# Minibinder design against a Staphylococcus delphini HicB-like antitoxin

A helical phenylalanine, close to a cluster of acidic side chains, marked the site on the target, the HicB-like antitoxin of toxin-antitoxin system domain-containing protein from Staphylococcus delphini. All structures and binding outcomes here were computed, not measured.

Target sequence: MKYHFYAVLQQEGTDYNVYFPDLPGVITCGSDIEEAVFMAQDALKGHLFVMEDDNDAIPRPSKFQELMNNLDTNEQLQLVTVETYQ

Starting minibinder, 93 residues: RKYLALNEKGSLRIFGIMKDSEGEERVALLAYDPKKNEIEVLKEDFKSEEDLKELVEIARKAAKEFVESGEKSKVTGGIYPNENTRLYFIIKN

Co-folded model of the target and the binder:
């Protein structure tokens, strides 16, 4: 199953916190944007595997503009794409 | 930087990523039972049973240490038990 979700990268000092507005509990971080995106892909993939294994309803991803309206000044969006093995 | 999503219902799922003996990344979804100190393999794409068994043992040890620590902080960016292995603790209510 192929999924696309926006991650929010929240800058704190030199580091980035990562969360997914549509998937509460998917949280990671990185020491730069490249690492944060790498970690976001792994975390999202693992979380979606768990949701599929549990037969949870997977929410519809929010659109870019819907999320942009609620960002803080230290935050940015990254579209993250993953595929589970189902 | 420590961010850990805690599952207060006691279920600990682990997403493991390991480079196998052929150099390919393989993944497994695991469930850790802290009472039995056992791993159940839920899904996996390994070609080698021996490589999968290695990941399971690595994950079991890491999960045991995590549970015994009583840590409520989030784990930043996953856990790297060795150069070929990444583990992500997935906590879902």
């Amino acid at each position: 199953m192929k999924y696309h979700f926006y991650a929010v990268l929240q800058q704190e000092g030199t580091d980035y916190n990562v969360y997914f507005p549509d998937l509460p509990g998917v949280i990671t971080c990185g020491s730069d944007i490249e690492e944060a995106v790498f970690m976001a892909q792994d975390a999202l993939k693992g979380h979606l595997f768990v949701m599929e294994d549990d037969n949870d309803a997977i929410p519809r991803p929010s659109k870019f503009q819907e999320l942009m309206n609620n960002l803080d000044t230290n935050e940015q969006l990254q579209l993250v794409t993953v595929e589970t093995y189902q | 930087r420590k961010y850990l999503a805690l599952n207060e219902k006691g279920s600990l799922r682990i997403f493991g990523i390991m480079k196998d003996s052929e150099g390919e990344e393989r993944v497994a979804l695991l469930a850790y039972d802290p009472k039995k100190n056992e791993i159940e393999v839920l899904k996996e794409d390994f070609k080698s049973e021996e490589d999968l068994k290695e990941l399971v043992e690595i994950a079991r040890k890491a999960a045991k240490e995590f549970v015994e620590s009583g840590e409520k902080s989030k784990v930043t960016g996953g856990i790297y038990p060795n150069e070929n292995t990444r583990l992500y603790f997935i906590i879902k209510n």

Each trial made substitutions in the binder and was compared with the baseline, the best design up to that point.

## The acidic cluster and the surface around target Phe49

In trial 1, p.Arg13Gln decreased predicted affinity. On the binder's first strand, Arg13 had rested against target Val50 and formed salt bridges with Asp53 and Asp54. The variant could not be placed reliably, so lost charge pairing was only a likely explanation.

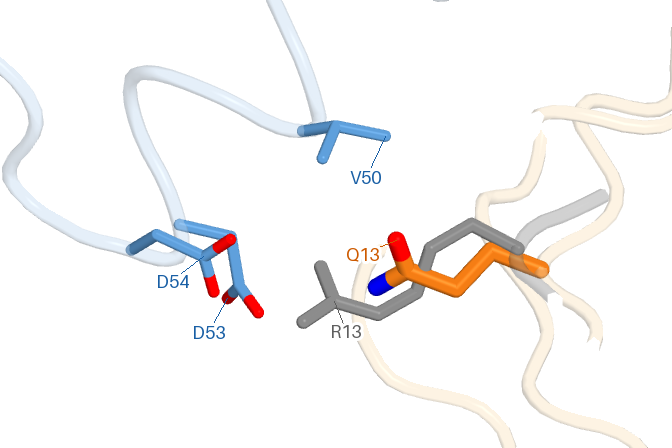
Binder p.Arg13Gln near target Val50, Asp53 and Asp54, with the old side chain gray, the new one orange and target residues blue. Throughout, dashed lines are the polar contacts of just the one model drawn; some don't hold up in repeat predictions, and the text doesn't count them.

Trial 2, p.Lys43Arg, left predicted affinity about the same and was not kept. This third-strand position still touched target Phe49, and arginine added a salt bridge to Glu52 and a hydrogen bond to the Tyr85 backbone. Binder Tyr80 lost contact with target Met39, possibly offsetting those gains.

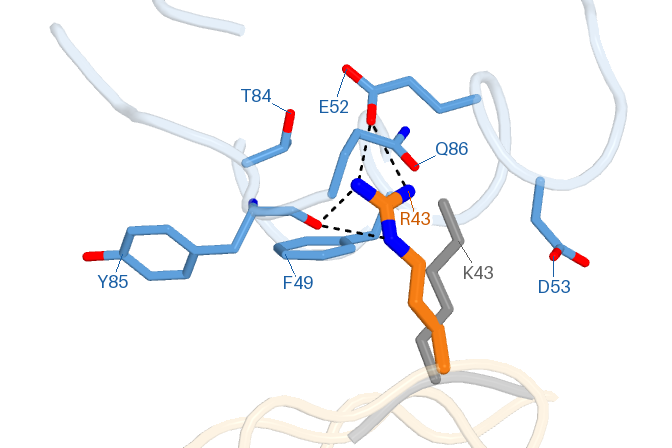
Binder p.Lys43Arg with target Phe49, Glu52 and Tyr85.

With p.Lys2Asn + p.Val27Glu + p.Lys43Arg in trial 3, predicted affinity increased, and the variant became the baseline. Second-strand Glu27 kept valine's contact with target Tyr85 and added a salt bridge to target Lys45. Binder Arg43 repeated its trial 2 contacts, while loop position 2 had no stable partner before or after. Binder Phe15 also reached target Asp42, and binder Thr76 formed a backbone hydrogen bond with target Cys29. This trial alone could not apportion the credit.

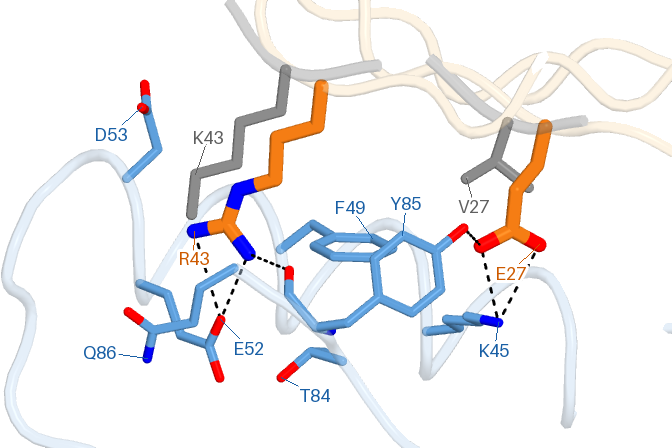
Binder p.Val27Glu + p.Lys43Arg with target Lys45, Phe49, Glu52 and Tyr85.

The reversion p.Glu27Val in trial 4 lowered predicted affinity. Valine held no persistent target contact, and binder Phe15 lost target Asp42. This isolated a contribution from Glu27, probably its charge pairing with target Lys45, and the glutamate stayed.

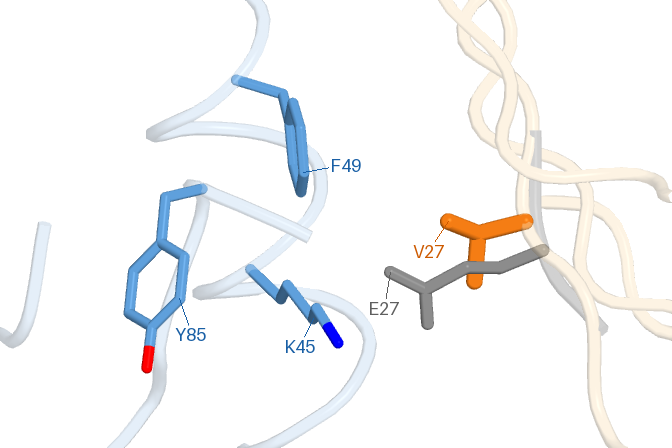
Binder p.Glu27Val with target Lys45, Phe49 and Tyr85.

## The helical face from target Glu35 to Val50

Trial 5 introduced p.Ile90Leu, and predicted affinity fell. In a binder loop, Ile90 had covered target Gly46, His47 and Val50, whereas leucine reached only Gly46. The bond from binder Thr76 to target Cys29 also disappeared. Both side chains are hydrophobic, so isoleucine's branching probably fitted this surface better.

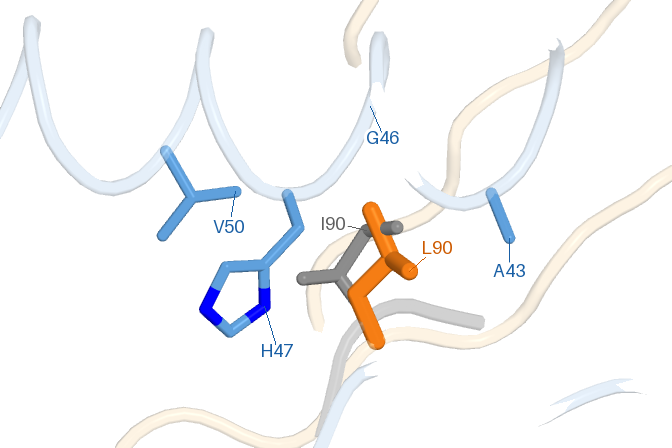
Binder p.Ile90Leu with target Gly46, His47 and Val50.

In trial 6, p.Tyr80Lys raised predicted affinity and was carried forward. The loop tyrosine had lain against target Met39, while lysine merely grazed target Glu35. A backbone hydrogen bond from binder Gly77 to target Thr28 replaced that from binder Thr76 to target Cys29. A positive charge near Glu35 may have helped, but the contacts did not clearly explain the gain.

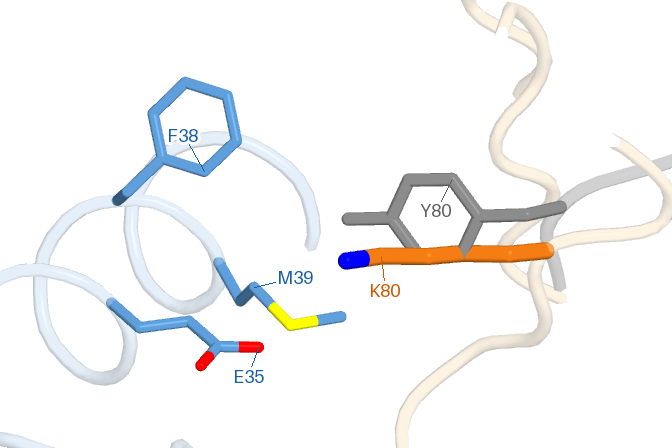
Binder p.Tyr80Lys with target Glu35, Phe38 and Met39.

Trial 7 combined p.Phe15Tyr + p.Arg86Thr + p.Tyr88Phe; predicted affinity was essentially unchanged, and the baseline stood. Tyr15, on the first strand, preserved the packing against target Asp42, Lys45, Gly46 and Phe49. On the fourth strand, Thr86 exchanged contact with target Phe38 and a salt bridge to Asp42 for contact with Met39. Binder Phe88 still covered target Met39, Asp42 and Ala43 but lacked tyrosine's hydrogen bond to Asp42. Those polar links appeared dispensable in this combination, which retained both rings.

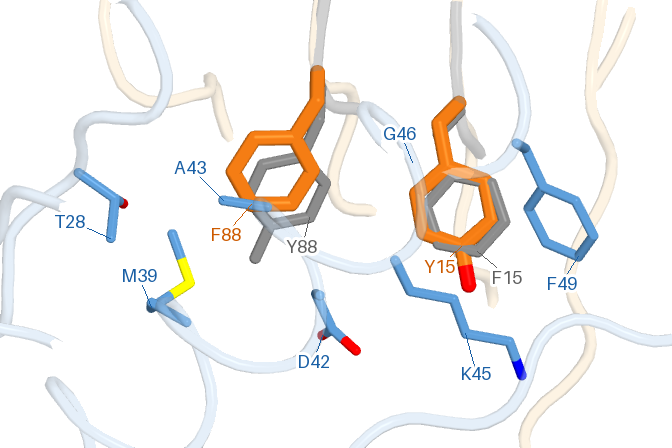
Binder p.Phe15Tyr + p.Tyr88Phe with target Met39, Asp42, Gly46 and Phe49.

After p.Ile90Asp in trial 8, predicted affinity decreased sharply. Aspartate hydrogen-bonded to target His47 and still touched Val50, but no longer covered Gly46. The new bond probably could not repay the cost of removing water from a charge on this largely nonpolar patch.

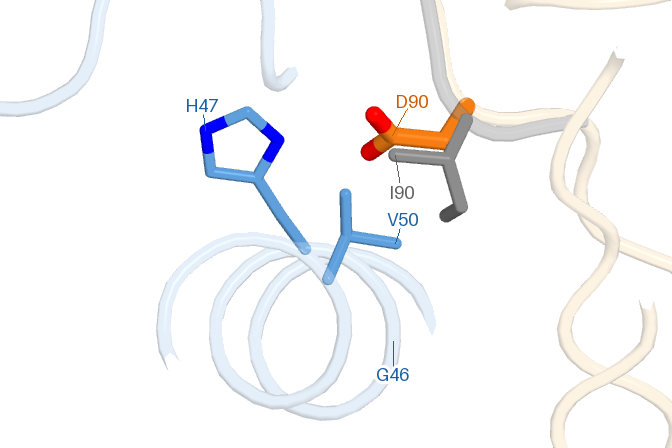
Binder p.Ile90Asp with target Gly46, His47 and Val50.

Trial 9, p.Phe15Leu + p.Arg43Met + p.Tyr88Phe, brought a large decrease in predicted affinity. Leu15 kept target Asp42 and Gly46 but lost Lys45 and Phe49. Binder Met43 touched target Phe49 and Tyr85 without arginine's salt bridges to Glu52 and Asp53 or its backbone hydrogen bond. Binder Phe88 behaved as in trial 7, which made the other two substitutions likelier causes, although neither was isolated.

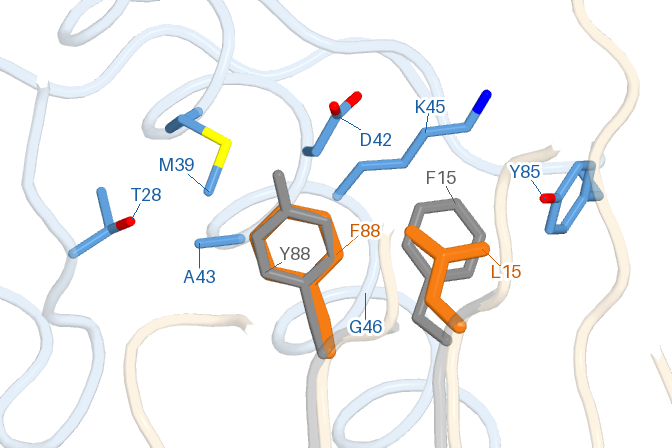
Binder p.Phe15Leu + p.Tyr88Phe with target Met39, Asp42, Lys45 and Gly46.

In trial 10, p.Phe15Met + p.Arg43His + p.Tyr88Lys greatly reduced predicted affinity. No dependable binding arrangement emerged. Removing both rings from the helical face, along with arginine's salt bridges, plausibly left too little to anchor the binder.

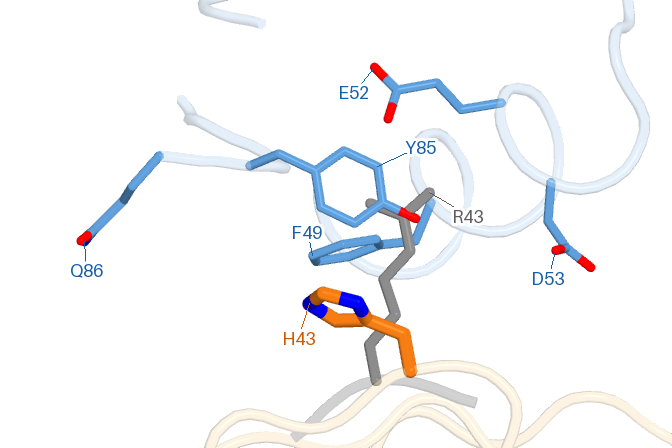
Binder p.Arg43His with target Phe49, Glu52, Asp53 and Tyr85.

## The target strand at Thr28 and the flanks of the helix

Trial 11 made p.Gly77Met, which decreased predicted affinity. The loop glycine's backbone hydrogen bond to target Thr28 vanished, and methionine found no lasting partner. Binder Val75 and Thr76 instead engaged target Ile27 and Gly25, respectively, suggesting that the added side chain had displaced the loop.

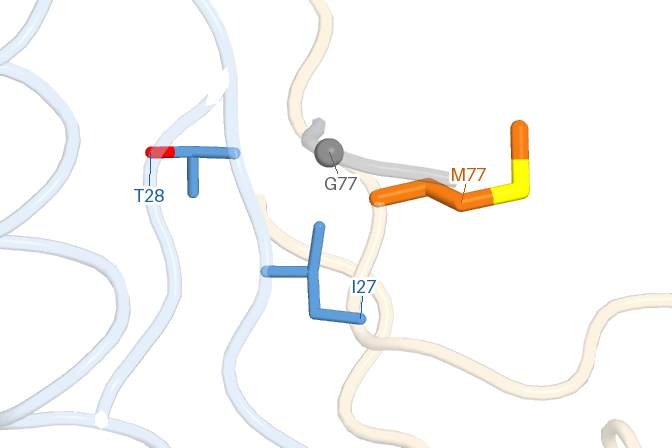
Binder p.Gly77Met with target Ile27 and Thr28.

With p.Glu25Trp + p.Glu27Gln + p.Ile91Leu in trial 12, predicted affinity dropped steeply. Binder position 25, on the second strand, remained without a stable contact. Gln27 touched target Tyr85 but offered Lys45 a hydrogen bond in place of a salt bridge. Loop residue Leu91 gained a backbone hydrogen bond to target His47, while binder Arg43 lost its bond to the target Tyr85 backbone. A cost from neutralizing Glu27 would fit trial 4, but the effects could not be separated.

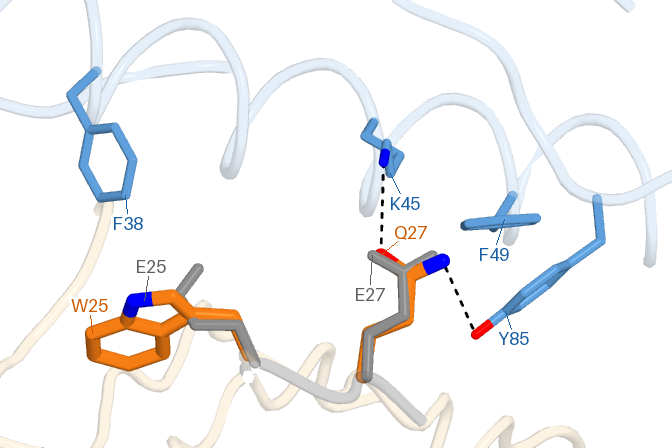
Binder p.Glu25Trp + p.Glu27Gln with target Phe38, Lys45, Phe49 and Tyr85.

Trial 13, p.Arg13Glu + p.Glu25Ile + p.Leu29Ala, gave much lower predicted affinity. The modelled complex was too uncertain to show contacts. Glu13 may have been repelled by arginine's former partner, target Asp54, and second-strand Ala29 was probably too small to replace leucine against target Phe49 and Val50.

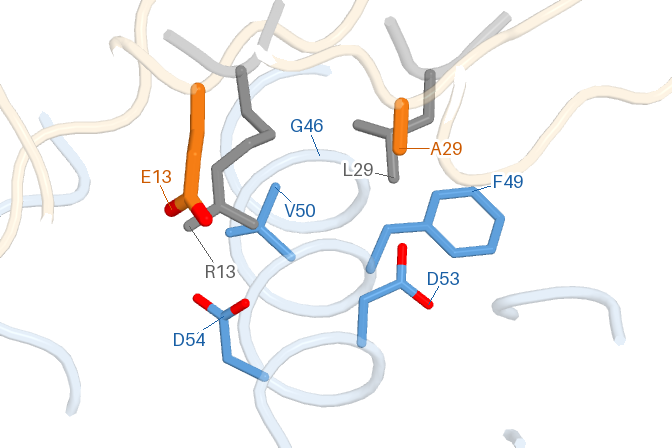
Binder p.Arg13Glu + p.Leu29Ala with target Phe49, Val50, Asp53 and Asp54.

In trial 14, p.Ile17Val increased predicted affinity and joined the baseline. The smaller first-strand side chain touched target Asp42, as isoleucine had. Binder Lys80 gained contact with target Met39, while binder Leu29 lost target Val50 and binder Arg43 lost its salt bridge to target Glu52. These mixed shifts did not explain the improvement.

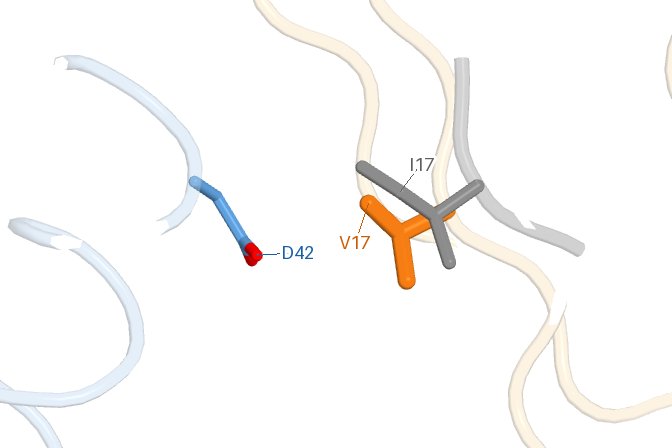
Binder p.Ile17Val with target Asp42.

## The rim around target His47, Asp54 and Asp56

Trial 15 introduced p.Lys92Gln, and predicted affinity decreased greatly. The loop lysine had formed salt bridges with target Asp54 and Asp56. Glutamine hydrogen-bonded to Asp54 and leaned on target Val50, apparently a poor exchange for a positive charge beside two carboxylates.

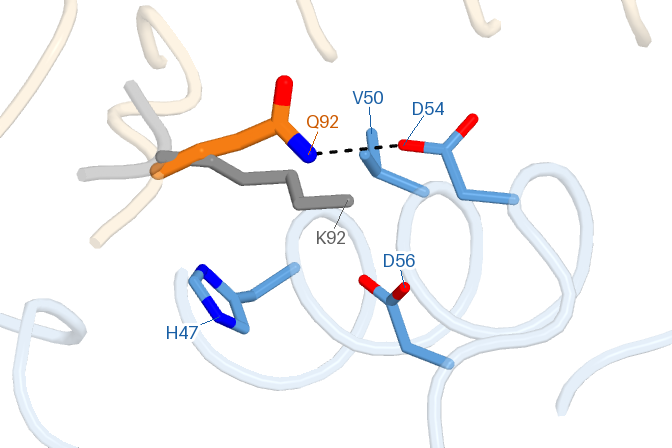
Binder p.Lys92Gln with target Val50, Asp54 and Asp56.

In trial 16, p.Ile91Lys caused a large fall in predicted affinity. Isoleucine had only brushed target His47, and lysine made no sustained contact. Binder Thr76 switched from packing against target Ile27 to bonding with its backbone. Such small changes did not account for the loss, and an effect on the binder's own fold remained a conjecture.

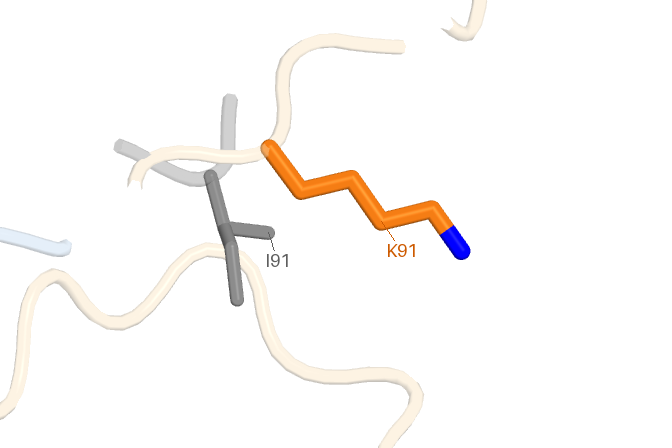
Binder p.Ile91Lys, with no target residue near enough to be drawn.

Trial 17 applied p.Arg13Gln to the updated baseline, and predicted affinity fell sharply. Glutamine kept the contact with target Val50 but lost the salt bridge to Asp54, supporting the inference from trial 1 that charge mattered here.

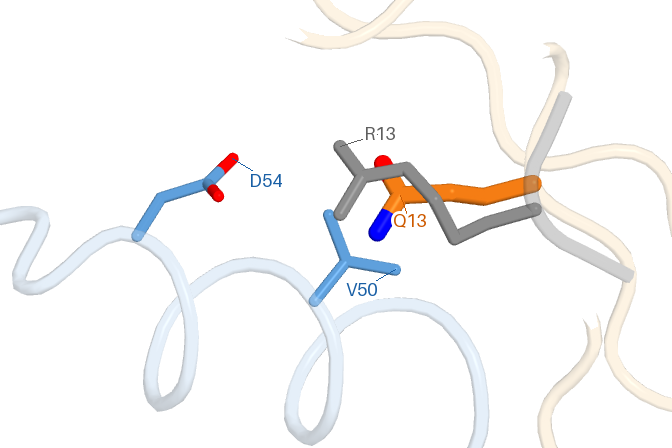
Binder p.Arg13Gln with target Val50 and Asp54.

With p.Glu44Met + p.Lys80Trp + p.Lys92His in trial 18, predicted affinity was far lower. Third-strand position 44 only skimmed target Tyr85 with either residue. Binder Trp80 kept target Met39 but gave up the salt bridge that lysine had by then formed with Glu35. Binder His92 touched target Val50 and replaced the salt bridges to Asp54 and Asp56 with hydrogen bonds. Losing both positive charges was a plausible cause, though their shares were unknown.

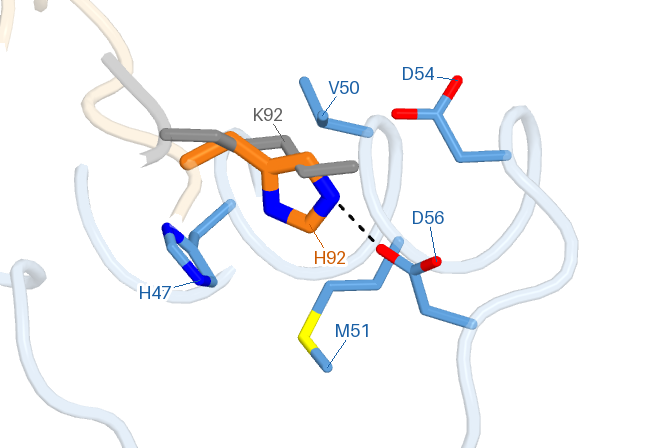
Binder p.Lys92His with target Val50, Asp54 and Asp56.

## The whole interface

The best design came from trial 14 and carried p.Lys2Asn + p.Ile17Val + p.Val27Glu + p.Lys43Arg + p.Tyr80Lys. Its predicted affinity was far above that of the starting design, and its interface was modelled with confidence.

Final sequence: RNYLALNEKGSLRIFGVMKDSEGEEREALLAYDPKKNEIEVLREDFKSEEDLKELVEIARKAAKEFVESGEKSKVTGGIKPNENTRLYFIIKN

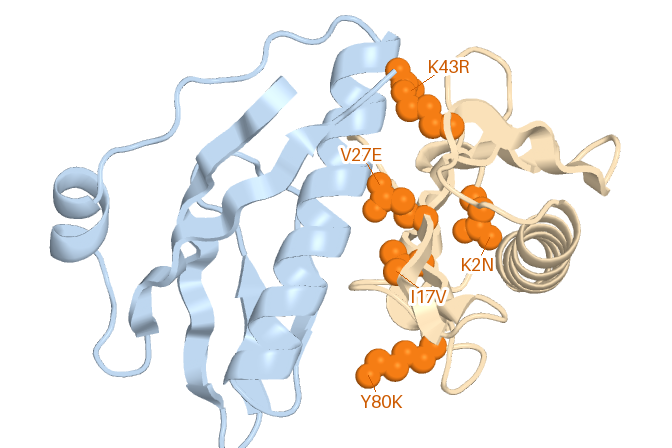
The final complex, with the target pale blue, the binder pale orange and side chains that differ from the start as orange spheres.

The predictions favored a binder with a well-packed center and complementary charges around it. At the center, they favored aromatic rings at binder positions 15 and 88, on evidence from combined substitutions, and isoleucine at 90 over target Gly46, His47 and Val50. Valine was preferred to isoleucine at binder position 17, and glycine to methionine at 77, beside target Thr28.

The favored charges were binder Arg13 and Lys92 at the target's acidic cluster, binder Glu27 opposite target Lys45, and binder Lys80 near target Glu35. Binder Arg43 contacted target Phe49, Asp53 and Tyr85, although it brought no gain alone. The predictions argued against neutralizing binder positions 13, 27 or 92, reshaping or charging Ile90, adding bulk at Gly77, and placing lysine at 91.